# Designing an antibody against a DUF7718 protein

An arginine on a strand of the target lies at the heart of this site, hydrogen-bonded to the backbone of the starting antibody's CDR-H3 loop. The target is a DUF7718 domain-containing protein from a Chloroflexota bacterium, and the binder is an antibody Fv.

Target: MRHVEFRRLLEDNIALRVEFDSERGRIIHFVAQLECQFDDDETWIAVVRYDTAHGYAHRDTMHPHQREEKTRMTMQDYNEAFTMAVNDIVGRRREYYRRYETWLKK

Starting design: VH: EVQLQQSGADLVKPGASVKLSCTASGFTDNDYFMHWVKQRPEQGLEWIGRIYIGSGRTKYDPKFQGKATITTDTSSNTAYLQLSSLTSEDTAVYYCASLGELPVPGFAYWGQGTSVTVSS VL: DIQMTQSPASLSASVGETVTITCRASGNIINDLAWYQQKQGKSPQLLVYSTDNLADGVPSRFSGSGSGTQYSLKINSLQPEDFGSYYCQHGDIQRYTFGGGTKLEIK

Predicted starting complex, target first:
């Protein structure tokens, strides 16, 4: 069993947190989470999270004033799901940032 | 492949300032960080601070607030470290460094280092 | 503010020996620790990230371990190219802190 865990800045106010366990090259659990800082606050806020906590891969969309929205991923292979999750977070990080920022002002 | 090329060695007098450069190649856009690290003779590594090239925003270790200023010129893919009010404590090799590709964290790319000698 | 205490400060060993270098954090760092090798006159090179993951091209005789506040780098069957200085490093995306270093010398 191999465990990987780290946080990495994507931009000065946007970070990726990754956590996964693997066995013989196959991911058995993962978390990929987008975290953001808004305004001059040094608090890191979870904005989007992909994880396998319920026995399947899904995305949680965080909302400052409403319950989080949970979306099941269609792929069943956790290696593919993890790769897609990281690519989505990296590629859409600014979209997710701006969307959450807009929600904060409502 | 990312490569970091630093400016040459510098001999400077106490009280002066020096500006070191680090030119990056192999990045496809301005979406990366440049870090600066100090190494005094026969001593360890100290993180000075970082700049996000895309915005120019900086973060410094409190120990280097007021001593170090990190800037960038995006047209030449060059980051700079300026050190002010030099003393013998500033004699060191200074490295620029950048993070590896995802998902690998940590400083995977390093410049060759720039030696700064402050002599009275 | 997390401080990293690395030990020993220097270590003498022969080719073929197994050595262990330790790094202690002043607070819990949740496995967010890297190791670097620096050969004389050269820039540091990343060896290990996230406690126990080898960077590309790093030989399998290197291994990292630890959790909480205590971490180790183990080098099995030392080779001539392994002599040099080793640094642990904690980075919480806001600040990076290096250990004091361990100089590994040939006996």
């Amino acid at each position: 069993m191999r465990h990987v865990e780290f946080r990495r800045l994507l931009e000065d106010n946007i970070a990726l947190r990754v956590e996964f366990d693997s066995e013989r090259g196959r991911i058995i659990h993962f978390v990929a989470q987008l975290e953001c800082q808004f305004d001059d606050d040094e608090t890191w806020i979870a904005v989007v999270r992909y994880d396998t906590a319920h026995g399947y891969a899904h995305r949680d969309t965080m909302h400052p004033h409403q319950r989080e929205e949970k979306t099941r991923m269609t792929m069943q292979d956790y290696n593919e799901a993890f790769t897609m999750a990281v690519n989505d977070i990296v590629g859409r990080r600014r979209e997710y940032y701006r969307r959450y920022e807009t929600w904060l002002k409502k | 492949e990312v490569q970091l090329q630093q400016s040459g060695a510098d001999l400077v007098k106490p009280g002066a300032s020096v500006k070191l450069s680090c030119t990056a190649s192999g990045f496809t856009d301005n979406d990366y960080f440049m870090h600066w690290v100090k190494q005094r003779p026969e001593q360890g590594l100290e993180w000075i601070g970082r700049i996000y090239i895309g915005s120019g925003r900086t973060k410094y270790d409190p120990k280097f607030q007021g001593k170090a200023t990190i800037t960038t010129d995006t047209s030449s893919n060059t980051a700079y470290l300026q050190l002010s009010s030099l003393t013998s404590e500033d004699t060191a090799v200074y490295y620029c460094a950048s993070l590896g590709e995802l998902p690998v964290p940590g400083f995977a790319y390093w410049g060759q280092g720039t030696s700064v000698t402050v002599s009275s | 503010d997390i401080q990293m205490t690395q030990s020993p400060a220097s270590l003498s060993a022969s080719v073929g020996e197994t050595v262990t270098i330790t790094c202690r954090a002043s607070g819990n760092i949740i496995n967010d620790l890297a190791w670097y090798q620096q050969k004389q006159g050269k820039s540091p090179q990343l060896l290990v990230y996230s406690t126990d993951n080898l960077a590309d091209g790093v030989p399998s005789r290197f291994s990292g371990s630890g959790s909480g506040t205590q971490y180790s780098l183990k080098i099995n069957s030392l080779q001539p190219e392994d002599f040099g200085s080793y640094y642990c490093q904690h980075g919480d995306i806001q600040r990076y802190t290096f250990g004091g270093g361990t100089k590994l010398e040939i006996k």

All structures and binding outcomes here come from computation rather than measurement. Numbering is sequential along each chain, not by an antibody scheme.

Round 1. Q: Heavy-chain Gly100 hydrogen-bonds to target Arg8 through its backbone. Does p.Gly100Val give the target a stronger partner? A: No, a weaker one is predicted. No reliable pose emerges, but a branched side chain may disfavor a loop shape that glycine allows.

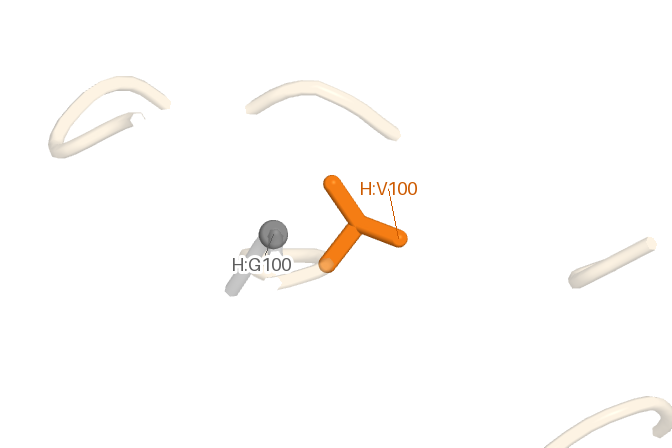
Heavy-chain p.Gly100Val, with no target residue close enough to draw; close-ups show old side chains gray, new ones orange and target residues blue. Throughout, dashed lines are the polar contacts of just the one model drawn; the discussion ignores those that don't recur across predictions.

Round 2. Q: Heavy-chain Asp31 forms a salt bridge with target Arg93 while sitting near the like-charged Glu11. How does p.Asp31Asn look for binding? A: Poor; modelled binding deteriorates. The new contacts are uncertain, but losing the bridge may cost more than relieving the repulsion gains.

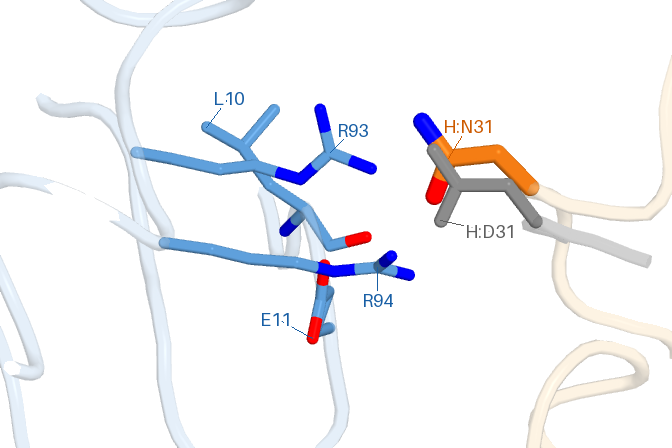
Heavy-chain p.Asp31Asn with target Glu11, Arg93 and Arg94.

Round 3. Q: Heavy-chain Phe33 lies against target Leu9 through Asp12, and light-chain Asn53 touches and hydrogen-bonds to target Arg2. Which way does affinity move with heavy-chain p.Phe33Tyr plus light-chain p.Asn53Ile? A: Downward, in the prediction, with no dependable pose. Either tyrosine's added hydroxyl or isoleucine's lack of a polar group could be responsible.

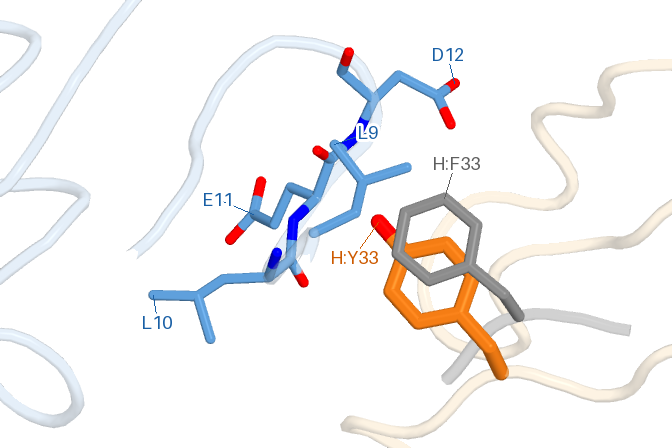
Heavy-chain p.Phe33Tyr with target Leu9 through Asp12.

Round 4. Q: Heavy-chain Leu102 rests on target Arg8, Leu10 and Val90. Could you tell me whether p.Leu102Phe improves affinity? A: No, predicted affinity is about steady, and the swap is not kept. The ring trades target Val90 for Leu16 and Val86, apparently an even hydrophobic exchange.

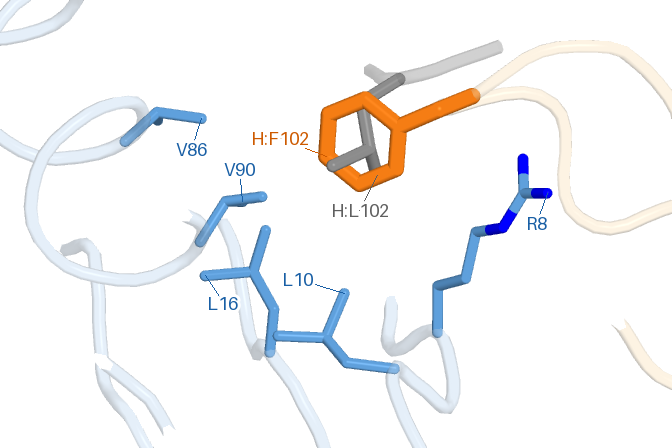
Heavy-chain p.Leu102Phe with target Arg8, Leu10, Leu16, Val86 and Val90.

Round 5. Q: Light-chain Asn53 touches and hydrogen-bonds to target Arg2. How does p.Asn53Thr alter the interaction? A: The modelled interaction is enhanced, making this the best design so far. Threonine keeps the hydrogen bond, while light-chain Asp52 gains a salt bridge to target Arg2 and light-chain Ile30 meets target Glu5. These gains plausibly outweigh light-chain Ser50's lost bond to the target backbone.

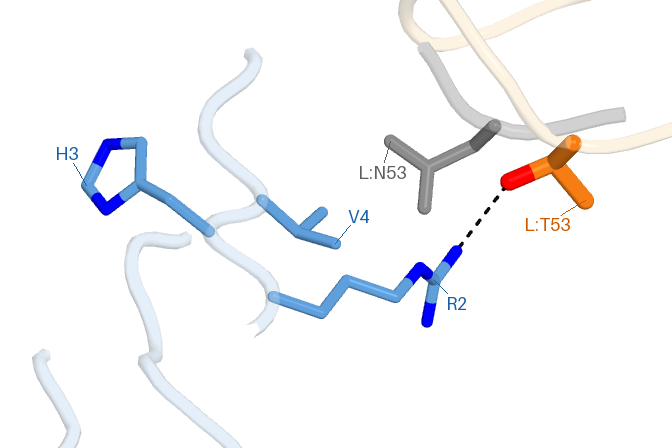
Light-chain p.Asn53Thr with target Arg2, His3 and Val4.

Round 6. Q: Light-chain Asn31 hydrogen-bonds to the backbone of target His3, and light-chain Ile93 contacts target Arg7, Arg8, Leu9 and Trp44. Do p.Asn31Gly and p.Ile93Phe make a stronger partner than the best design so far? A: No, a roughly equivalent one is predicted, and neither is kept. Glycine only grazes target Glu5, while phenylalanine adds target Ala15, so a loss and a gain may cancel.

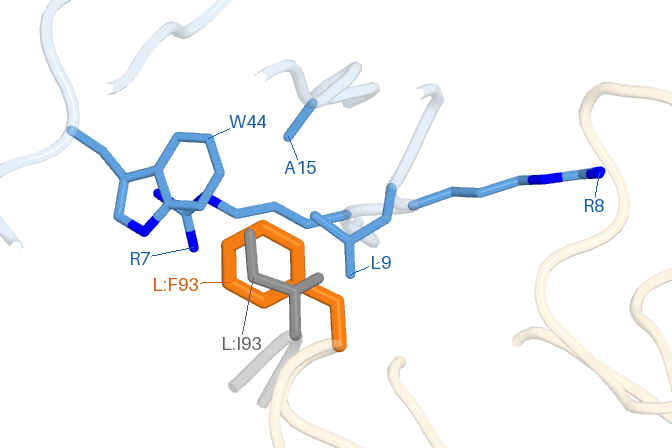
Light-chain p.Ile93Phe with target Arg7 through Leu9, Ala15 and Trp44.

Round 7. Q: Heavy-chain Leu102 still rests on target Arg8, Leu10 and Val90. How does p.Leu102Thr look? A: Very poor; computed binding deteriorates sharply, with no trustworthy pose. Since phenylalanine is tolerated here, threonine is probably too small and polar for this largely hydrophobic patch.

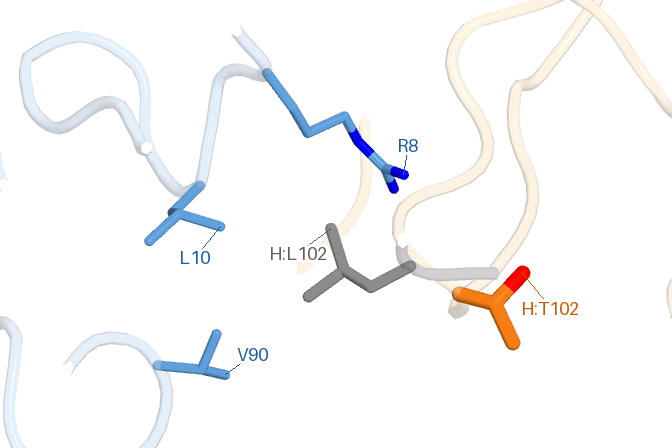
Heavy-chain p.Leu102Thr, laid onto the earlier design's pose, with target Arg8, Leu10 and Val90.

Round 8. Q: Light-chain Asn31 bonds to the backbone of target His3, and light-chain Ile93 covers target Arg7 through Leu9 and Trp44. Where does affinity move with p.Asn31His and p.Ile93Met? A: Steeply downward, by prediction. The complex is too uncertain to explain why, and neither swap can be singled out.

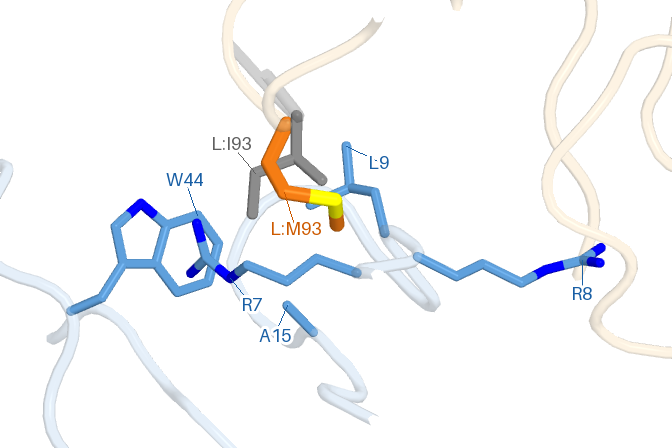
Light-chain p.Ile93Met with target Arg7 through Leu9, Ala15 and Trp44.

Round 9. Q: Heavy-chain Val104 makes a backbone hydrogen bond to target Arg8. Does p.Val104Gln improve affinity? A: No, expected affinity is about steady, so valine stays. Glutamine makes the same bond, suggesting that the backbone matters more here than the side chain.

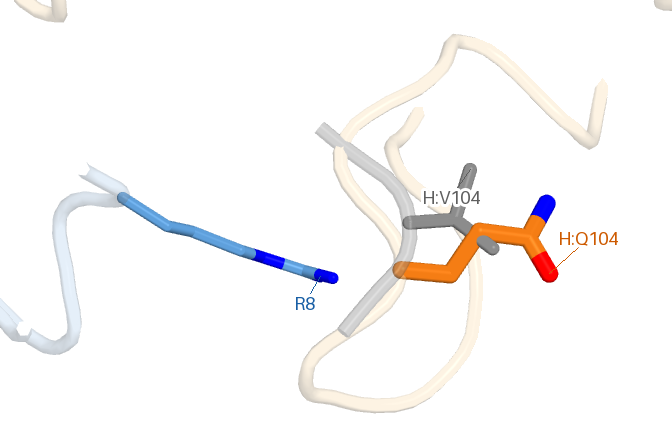
Heavy-chain p.Val104Gln with target Arg8.

Round 10. Q: Heavy-chain Tyr52 leans on target Glu11 and Asp12. How does p.Tyr52Gly alter the interaction? A: It leaves the modelled interaction essentially unaltered and is not kept. Glycine merely brushes target Asp12, which also loses its salt bridge with heavy-chain Arg57. Neither ring nor bridge seems essential.

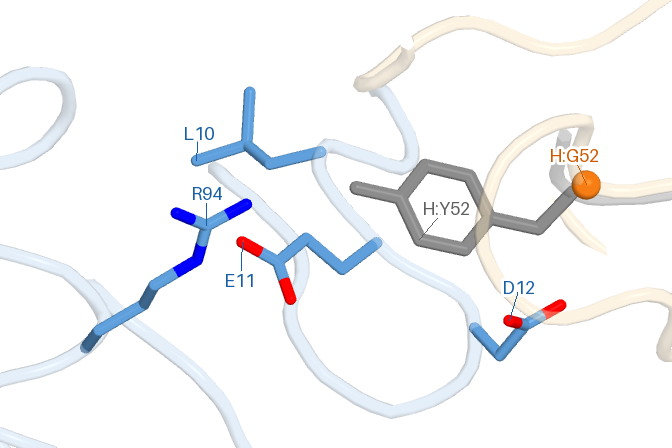
Heavy-chain p.Tyr52Gly with target Glu11, Asp12 and Arg94.

Round 11. Q: Heavy-chain Phe33 covers target Leu9 through Asp12, while light-chain Gln94 skims target Gln37 and Trp44. Do heavy-chain p.Phe33Leu and light-chain p.Gln94Pro give the target a stronger partner? A: No, a far weaker one is predicted, without a settled pose. Leucine may cover less than the flat ring does, or proline may distort CDR-L3.

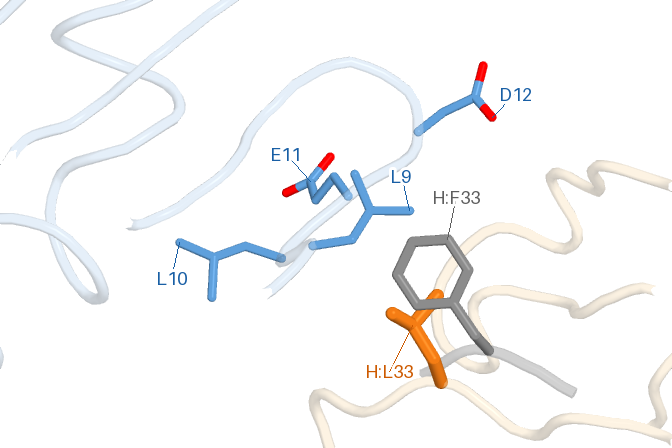
Heavy-chain p.Phe33Leu with target Leu9 through Asp12.

Round 12. Q: Heavy-chain Leu102 contacts target Arg8, Leu10 and Val90, and light-chain Asp32 contacts target Phe6. How do heavy-chain p.Leu102Phe and light-chain p.Asp32Leu look together? A: Poor; predicted binding deteriorates, and the contacts are unclear. Suspicion falls on losing the aspartate, since the phenylalanine swap alone is neutral in round 4, though in a slightly different design.

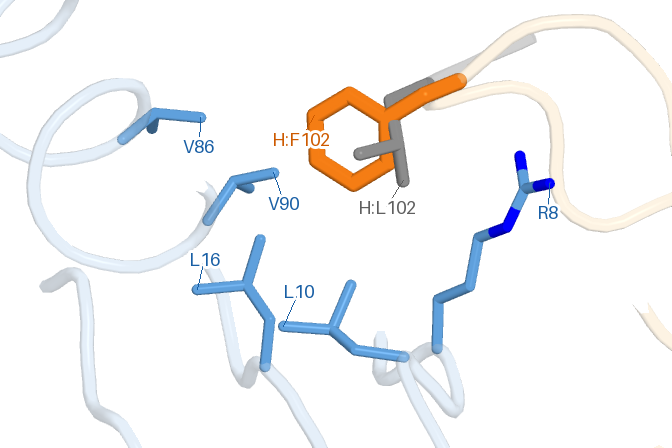
Heavy-chain p.Leu102Phe with target Arg8, Leu10, Leu16, Val86 and Val90.

Round 13. Q: Heavy-chain Leu99 sits against target Arg8. Which way does affinity move with p.Leu99Ile? A: Downward, as computed, with no firm placement. The two side chains are the same size, so branching nearer the backbone may be the difficulty.

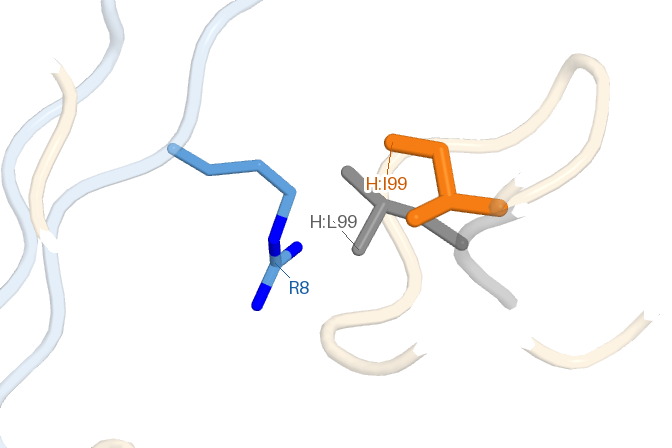
Heavy-chain p.Leu99Ile with target Arg8.

Round 14. Q: Heavy-chain Tyr52 touches target Glu11 and Asp12, and light-chain Asn31 bonds to the backbone of target His3. Do heavy-chain p.Tyr52Arg and light-chain p.Asn31Lys improve affinity? A: No, predicted affinity drops greatly. No reliable structure shows why, though either new positive charge might be repelled by the site's arginines.

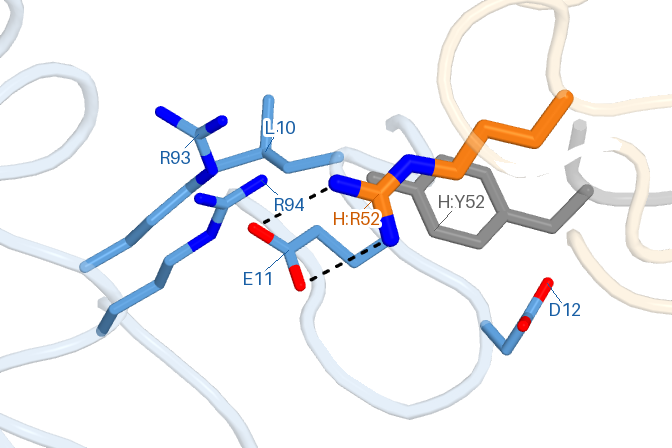
Heavy-chain p.Tyr52Arg with target Glu11, Asp12, Arg93 and Arg94.

Round 15. Q: Heavy-chain Arg57 forms a salt bridge with target Asp12, and light-chain Asn31 bonds to the backbone of target His3. How do heavy-chain p.Arg57Lys and light-chain p.Asn31Thr alter the interaction? A: The computed interaction is enhanced, and both swaps carry forward. Lysine touches target Asp12 without the bridge, while threonine bonds to the backbone of target Glu5. That relocated bond may suit the strand better, but the two contributions cannot be separated.

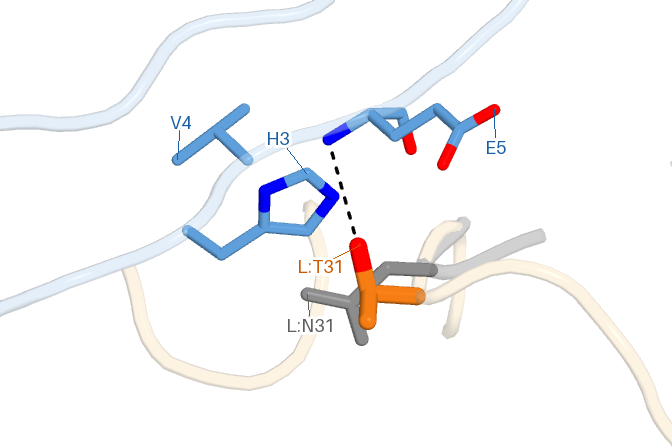
Light-chain p.Asn31Thr with target His3, Val4 and Glu5.

Round 16. Q: Heavy-chain Pro105 rests on target Phe6. Does p.Pro105Gln give the target a stronger partner? A: Yes, a stronger one is predicted, and the swap is kept. Glutamine retains that contact and adds a hydrogen bond to target Arg8, a plausible source of the gain. Nearby packing shifts: heavy-chain Leu102 trades target Val90 for Phe6, heavy-chain Pro103 leaves target Phe6, and heavy-chain Phe33 leaves target Leu10.

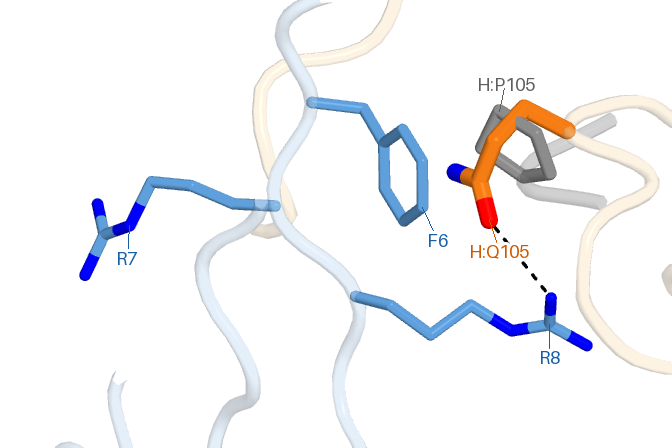
Heavy-chain p.Pro105Gln with target Phe6, Arg7 and Arg8.

Round 17. Q: Heavy-chain Arg50 lies against target Leu9. How does p.Arg50Val look for binding? A: Poor; modelled binding deteriorates. Valine makes no lasting target contact, probably because it is too short, and heavy-chain Gln105 loses its bond to target Arg8.

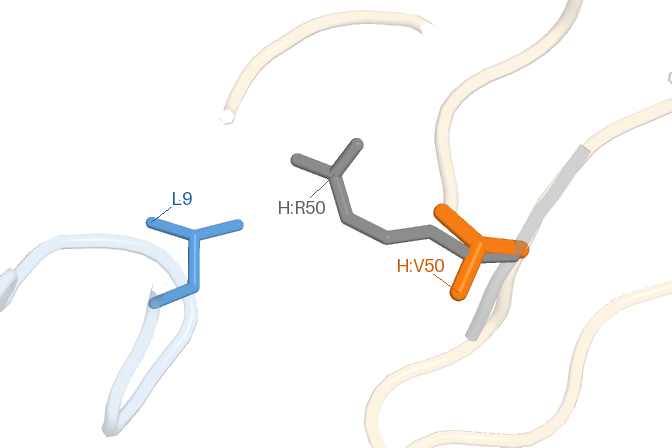
Heavy-chain p.Arg50Val with target Leu9.

Round 18. Q: Heavy-chain Met34 and Pro103 have no consistent target contact in the best design so far. Where does affinity move with p.Met34Ile and p.Pro103Phe? A: Upward, in the prediction, and both are kept. Isoleucine stays out of contact, while phenylalanine meets target Phe6, Phe82 and Val86. Target Arg8 gains backbone bonds from heavy-chain Glu101 and Leu102, but loses its packing with that leucine and its bond with heavy-chain Gln105. Filling a hydrophobic patch between strand and helix is the likely benefit, although neither swap is tested alone.

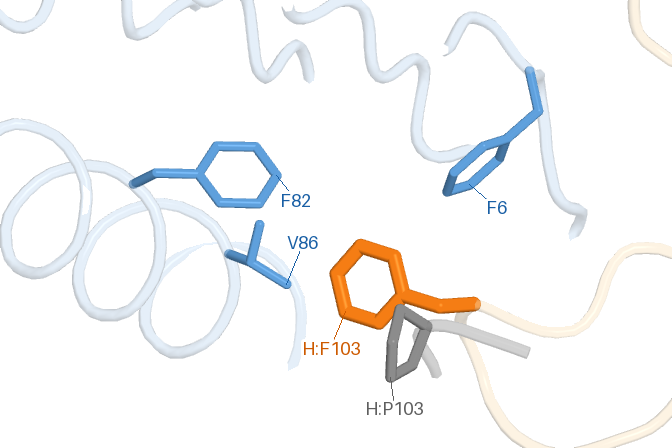
Heavy-chain p.Pro103Phe with target Phe6, Phe82 and Val86.

The best design overall carries heavy-chain p.Met34Ile, p.Arg57Lys, p.Pro103Phe and p.Pro105Gln, with light-chain p.Asn31Thr and p.Asn53Thr. It is predicted to bind far better than the start, through a confidently modelled interface.

Final design: VH: EVQLQQSGADLVKPGASVKLSCTASGFTDNDYFIHWVKQRPEQGLEWIGRIYIGSGKTKYDPKFQGKATITTDTSSNTAYLQLSSLTSEDTAVYYCASLGELFVQGFAYWGQGTSVTVSS VL: DIQMTQSPASLSASVGETVTITCRASGNIITDLAWYQQKQGKSPQLLVYSTDTLADGVPSRFSGSGSGTQYSLKINSLQPEDFGSYYCQHGDIQRYTFGGGTKLEIK

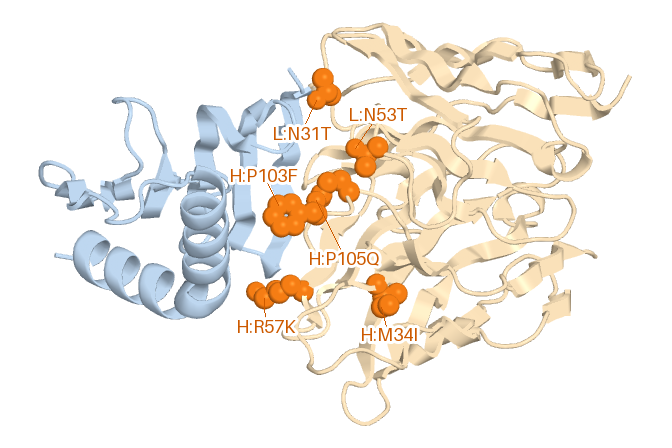
The final complex, with the target pale blue, the binder pale orange and side chains that differ from the start as orange spheres.

For this target, the predictions favor a CDR-H3 whose backbone hydrogen-bonds to target Arg8. In that loop they favor heavy-chain Leu99, Gly100 and Gln105, a large hydrophobic residue at 102, and probably an aromatic ring at 103 facing target Phe6, Phe82 and Val86. They also support keeping acidic heavy-chain Asp31 beside target Arg93 and Arg94, and surrounding target Leu9 with heavy-chain Phe33, heavy-chain Arg50 and light-chain Ile93. Small, polar threonine suits light-chain position 53, opposite target Arg2, and possibly light-chain position 31.

Heavy-chain position 52 tolerates glycine, and 104 tolerates glutamine. The predictions disfavor branching near the backbone at heavy-chain 99 or 100, a small polar residue at 102, a short side chain at 50 and loss of the charge at 31. Replacing heavy-chain Phe33 or light-chain Asp32, or adding positive charge at heavy-chain 52 and light-chain 31, also looks risky, though that evidence comes only from paired swaps.